The target was a HicB family antitoxin of a type II toxin-antitoxin system, from the Terrabacteria group.

Target sequence: MSNYRYTIILHPDQEEGGYTVTVPALPGCITQGDTMDEAIAMAKDAIRLHIESLIAEGQPVPQEDEPPQAITIDVAA

Starting minibinder: NVILRQLNEIENMLDRDPVFFEKPEITEDRIVVLFLINGEPRVLGFKIKPKLLDEWRRKSKEAESVQEILDLMKKVMQ

All structures and binding effects described here were predicted by computation, and none was measured.

The first mutant combined N1L and L44F, and its predicted affinity was about that of the starting design. The binder's L1 settled against target Q32 and its F44 against target I30, firming up marginal contacts, while its L34 lost touch with target S53. The added hydrophobic surface brought no net benefit, and the start remained the incumbent.

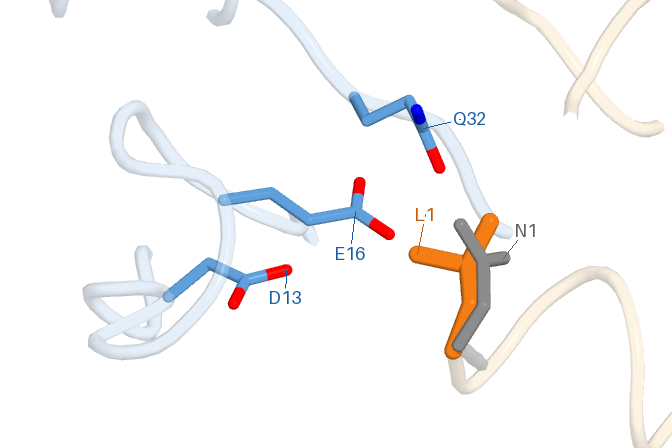
N1L is shown near target D13, E16 and Q32, with the old side chain gray, the new one orange and target residues blue. Dashes in these pictures mark polar contacts in a single prediction; the text goes by what most predictions agree on, which may be fewer bonds.

I31M, in the binder's second strand, left predicted affinity essentially unchanged and was set aside. Isoleucine and methionine alike only grazed target M42.

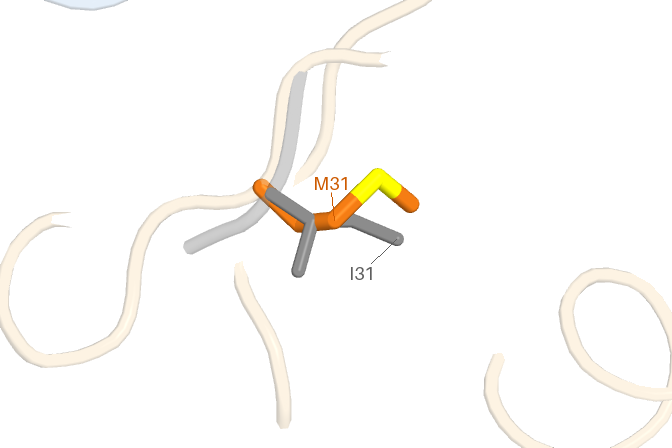
I31M is shown with no target residue close enough to draw.

With R42M and V43A in the third strand, predicted binding held level, and neither change was kept. Methionine preserved the contact with target G28. Alanine no longer reached target H50 but retained the backbone hydrogen bonds to G28 and I30, which suggested that this strand pairing tolerated a smaller side chain.

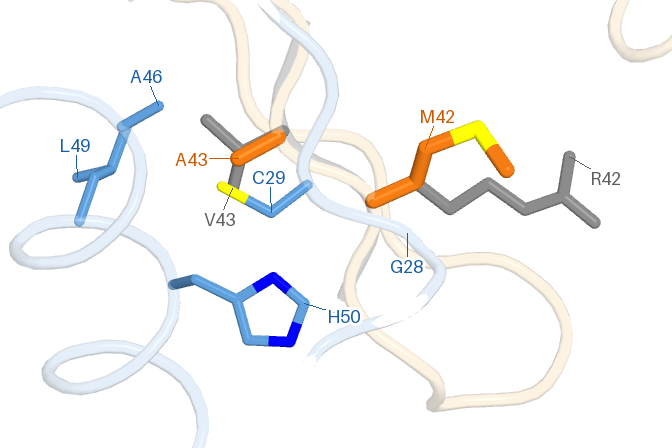
V43A and R42M are shown with target G28, C29, A46, L49 and H50.

The mutant carrying I3Q and G39N was predicted to bind more weakly. In the binder's first helix, I3 had lain across target I30, T31 and Q32; glutamine held only I30, hydrogen-bonding to its backbone. The binder's loop residue N39 gained a backbone hydrogen bond to target Q59. Lost nonpolar packing at position 3 was a plausible cause, though the changes were not separated.

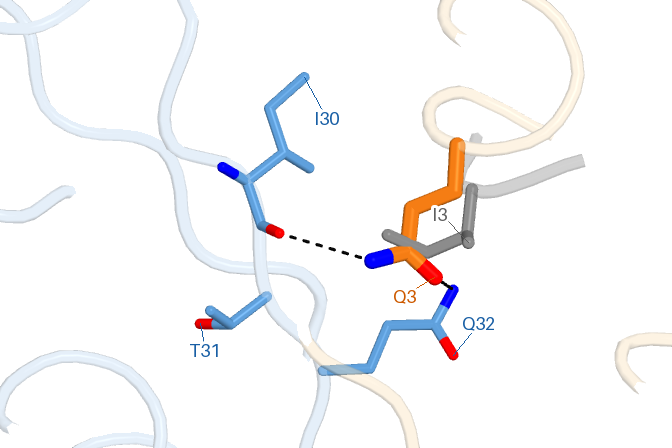
I3Q is shown beside target I30, T31 and Q32.

P41I made no appreciable difference to predicted affinity and was not retained. Like proline, isoleucine rested on the target's helical residues H50 and L54. It also reached target S53, but the binder's L34 gave up that same contact.

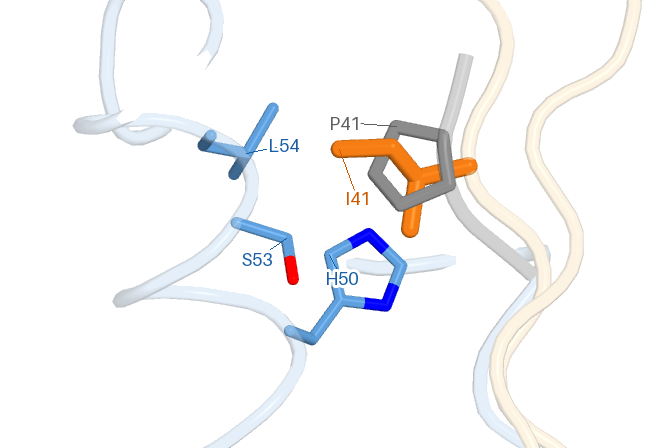
P41I is shown against target H50, S53 and L54.

When V2L and V43T were introduced together, predicted affinity rose, and the mutant became the incumbent. Leucine placed a larger nonpolar group against target T20. Threonine, similar in shape to valine, kept the backbone pairing and the contacts with target A46 and H50, while adding a contact with C29 and a hydrogen bond to H50. Either change could have supplied the gain.

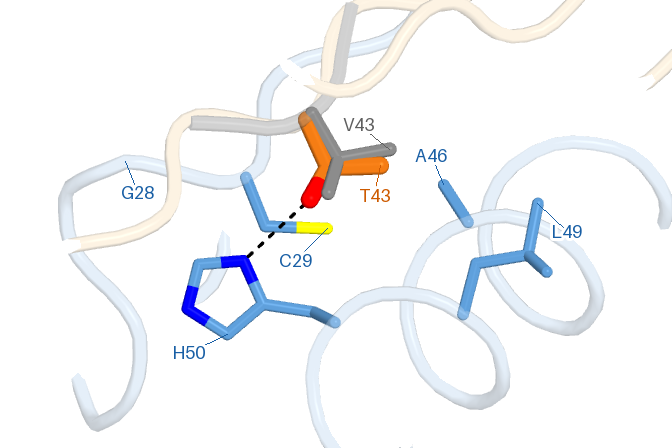
V43T is shown among target G28, C29, A46, L49 and H50.

The P24S mutant was predicted to bind more tightly and took over as incumbent. Proline, in the binder's first strand, had touched target L49, whereas serine made no lasting contact. Elsewhere, binder R42 met target G28, and binder E25 approached the like-charged target E52. These contacts did not explain the gain; removing proline's backbone constraint may have suited the strand.

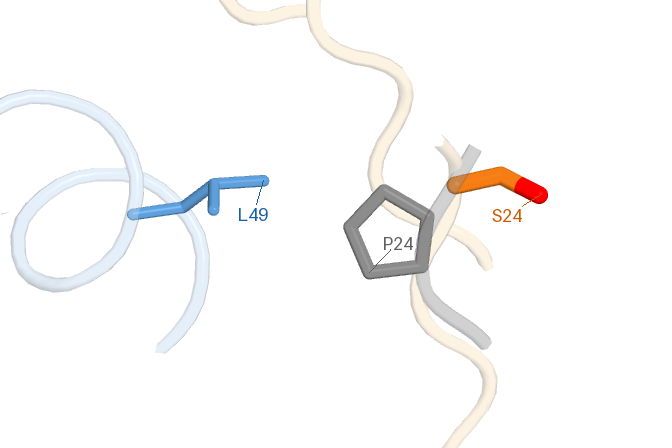
P24S is shown next to target L49.

Predicted affinity fell with P41H. Histidine kept proline's contacts with target H50, S53 and L54 and added a hydrogen bond to S53. Nearby, however, binder L34 and L36 parted from target S53 and E57, respectively. Since isoleucine had been tolerated here, the broader, polar ring may have unsettled its neighbours.

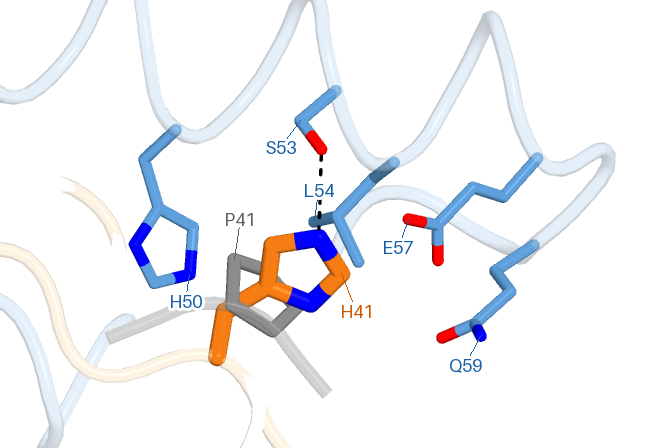
P41H is shown with target H50, S53, L54, E57 and Q59.

The reversion T43V had little effect on predicted binding, so threonine stayed. Valine gave up the hydrogen bond to target H50 and the contact with C29 but touched A46. The hydroxyl thus seemed dispensable, pointing indirectly to V2L as a source of the earlier gain.

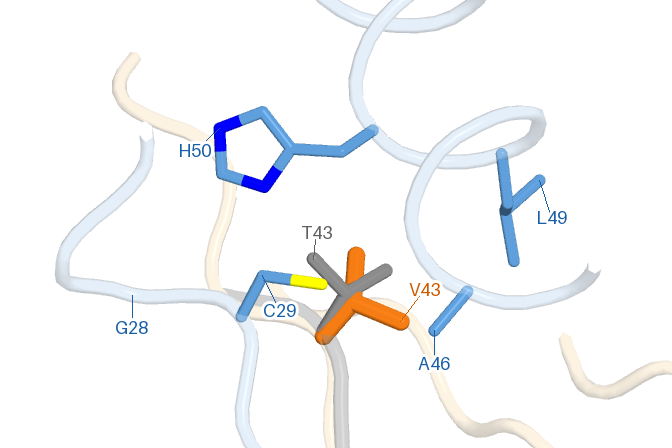
T43V is shown amid target G28, C29, A46, L49 and H50.

Q6N produced a mutant predicted to bind about as well as the incumbent, which stood. The shorter amide largely withdrew from target I30, while binder L44 closed against that residue, perhaps in compensation.

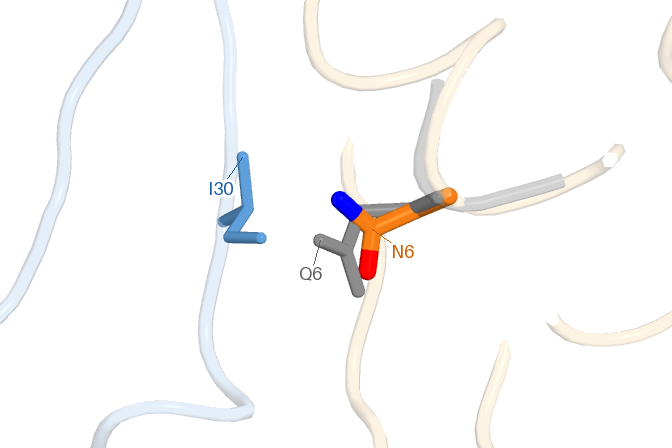
Q6N is shown alongside target I30.

Pairing R30Y with K47R left predicted affinity steady, and neither was adopted. Tyrosine maintained the contact with target M42 but lost arginine's salt bridge to D45. At binder position 47, arginine preserved lysine's salt bridges to target D34 and E38, though with less packing. Either cation appeared to suit this acidic patch.

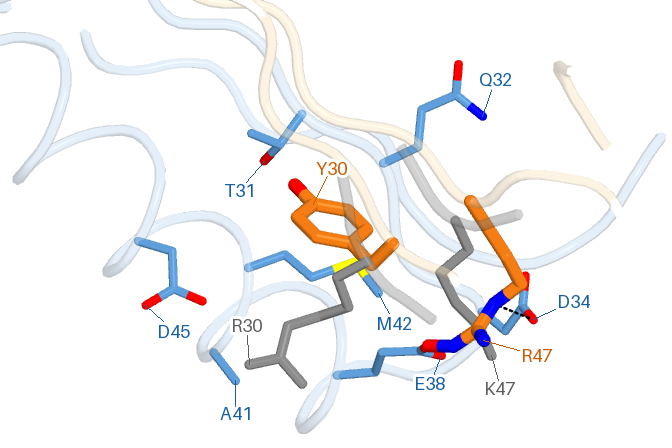
R30Y and K47R are shown with target residues including D34, E38, M42 and D45.

The charge reversal E25K was neutral for predicted binding and was dropped. Glutamate had formed a salt bridge with target R48 and touched L49, but it also lay near the acidic E52. Lysine found no stable partner. Losing an attraction and a repulsion together may have roughly cancelled out.

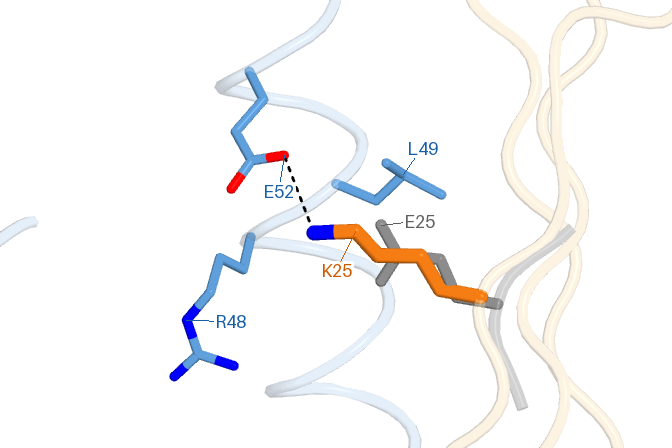
E25K is shown near target R48, L49 and E52.

With T27N and T43I, predicted affinity fell sharply. Binder position 27 only skimmed target D45 before and after. Isoleucine at 43 kept the backbone pairing, lost the hydrogen bond to target H50 and extended to A46 and L49. Valine had done without that bond at no evident cost, so crowding seemed likelier, although T27N could not be excluded.

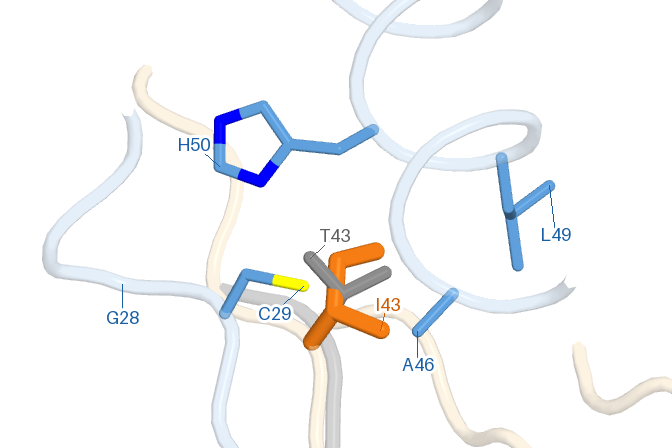
T43I is shown surrounded by target G28, C29, A46, L49 and H50.

The L34W and G45N mutant was predicted to bind far more weakly. Tryptophan kept leucine's contact with target L49 but not with S53. Asparagine retained glycine's backbone hydrogen bonds to target I30 and Q32, yet placed a side chain against T31, which binder I3 ceased to touch. The paired strands may have had little room for it, though the bulky tryptophan could also have been responsible.

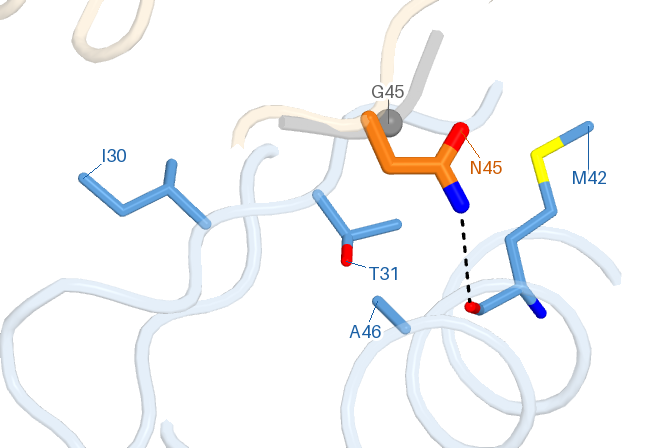
G45N is shown with target I30, T31, M42 and A46.

E25Q left both predicted affinity and the incumbent where they were. Glutamine shed the salt bridge to target R48 and the repulsion from E52, and merely brushed D45 and L49. As with lysine, the charge here seemed to matter little overall.

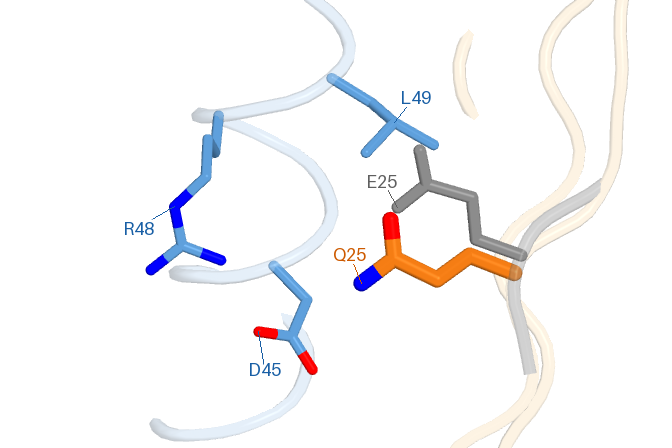
E25Q is shown beside target D45, R48 and L49.

Predicted affinity rose with I31L, which was carried forward. Leucine made no more contact with target M42 than isoleucine had, but binder R30 now reached target A41, and binder T43 regained target A46. Because methionine had brought no benefit in the starting design, leucine's particular shape may have helped indirectly, by adjusting how the sheet sat.

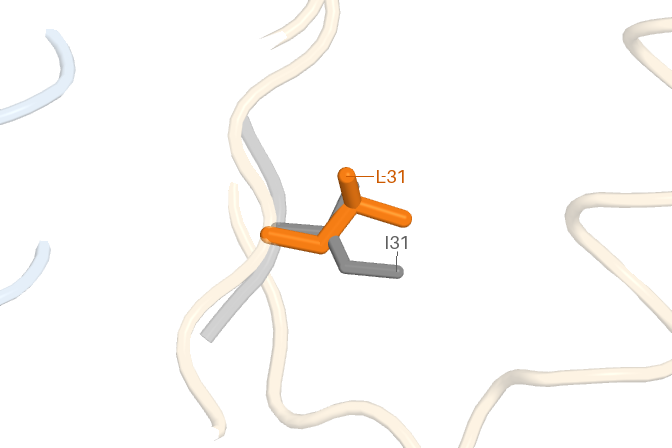
I31L is shown without target residues, none being near enough to draw.

Combining I3S with V32N caused a large fall in predicted affinity. Serine exchanged isoleucine's packing across target I30, T31 and Q32 for a hydrogen bond to Q32. Valine had nestled against D45, A46 and L49 of the target helix, whereas asparagine touched only A46. Both changes made a packed site polar, probably at a cost in desolvation, but their shares were unresolved.

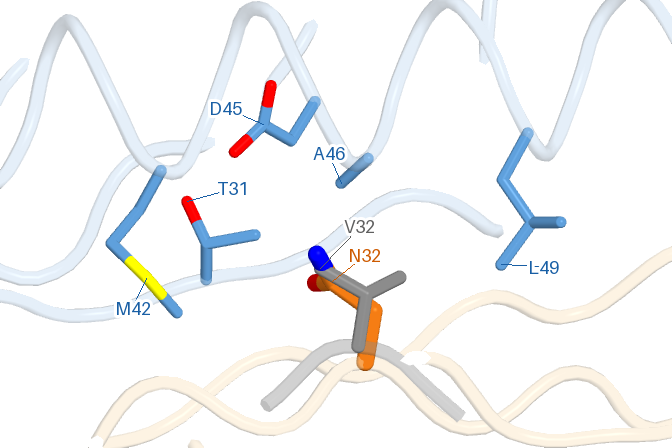
V32N is shown facing target T31, M42, D45, A46 and L49.

The mutant bearing K23A and R30L was predicted to bind more weakly. Alanine lost lysine's contact with target L49. Leucine stayed on target M42 but gave up A41 and the salt bridge to D45. That bridge had been lost without penalty in the mutant containing R30Y, so thinner packing along the target helix may have mattered more.

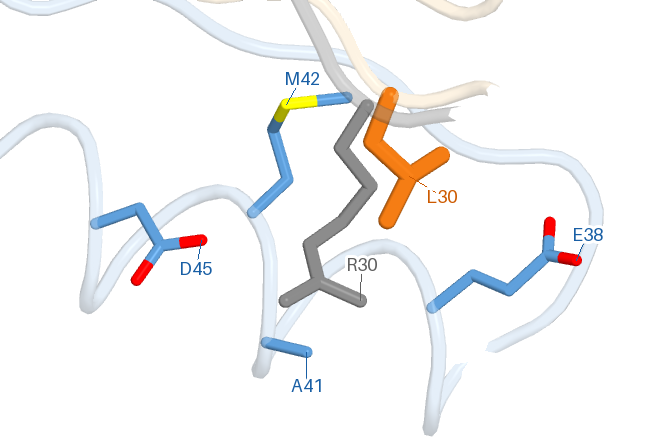
R30L is shown with target E38, A41, M42 and D45.

R30W together with R42N lowered predicted affinity. Tryptophan spread over target Q32, G33, E38 and M42, but the salt bridge to D45 disappeared, as did that between binder K47 and target E38. Asparagine at 42 loosened the contact with target G28. The ring's wider footprint apparently failed to offset these losses, though neither change was examined alone.

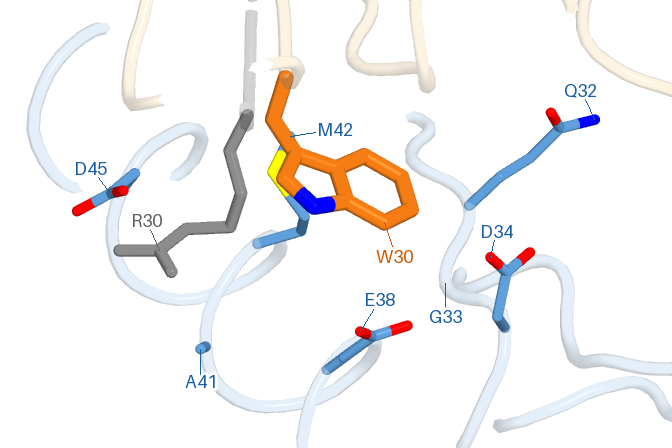
R30W is shown among target residues including Q32, G33, E38, M42 and D45.

The best design overall carried V2L, P24S, I31L and V43T, and was predicted to bind far more tightly than the start, through a confidently modelled interface.

Final sequence: NLILRQLNEIENMLDRDPVFFEKSEITEDRLVVLFLINGEPRTLGFKIKPKLLDEWRRKSKEAESVQEILDLMKKVMQ

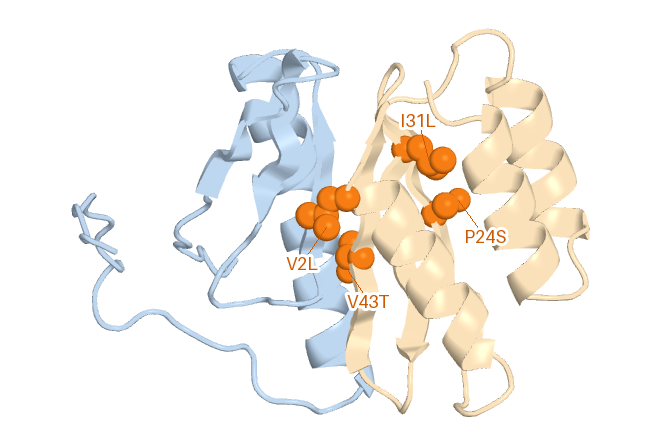
The final complex is shown with the target pale blue, the binder pale orange and side chains that differ from the start as orange spheres.

The predictions favored a binder whose third strand paired with the target backbone at G28, I30 and Q32, through threonine or valine at position 43 and glycine at 45. Nonpolar side chains flanked this pairing. Binder L2 and I3 covered target T20 and I30 through Q32, while binder V32, L34, L36 and P41 lined the target helix from D45 to E57. A cation at binder position 47 matched target D34 and E38, and binder R30 combined packing on target M42 with a salt bridge that appeared replaceable. Serine at 24 and leucine at 31 were preferred despite making little direct contact, whereas the charge at 25 was largely immaterial.

The predictions disfavored histidine at binder position 41. On the less certain evidence of paired changes, they also argued against extra bulk at 34, 43 or 45, polar replacements at 3 or 32, leucine or tryptophan at 30, and much shorter side chains at 23 or 42. An added hydrogen bond generally did not make up for the loss of close nonpolar packing.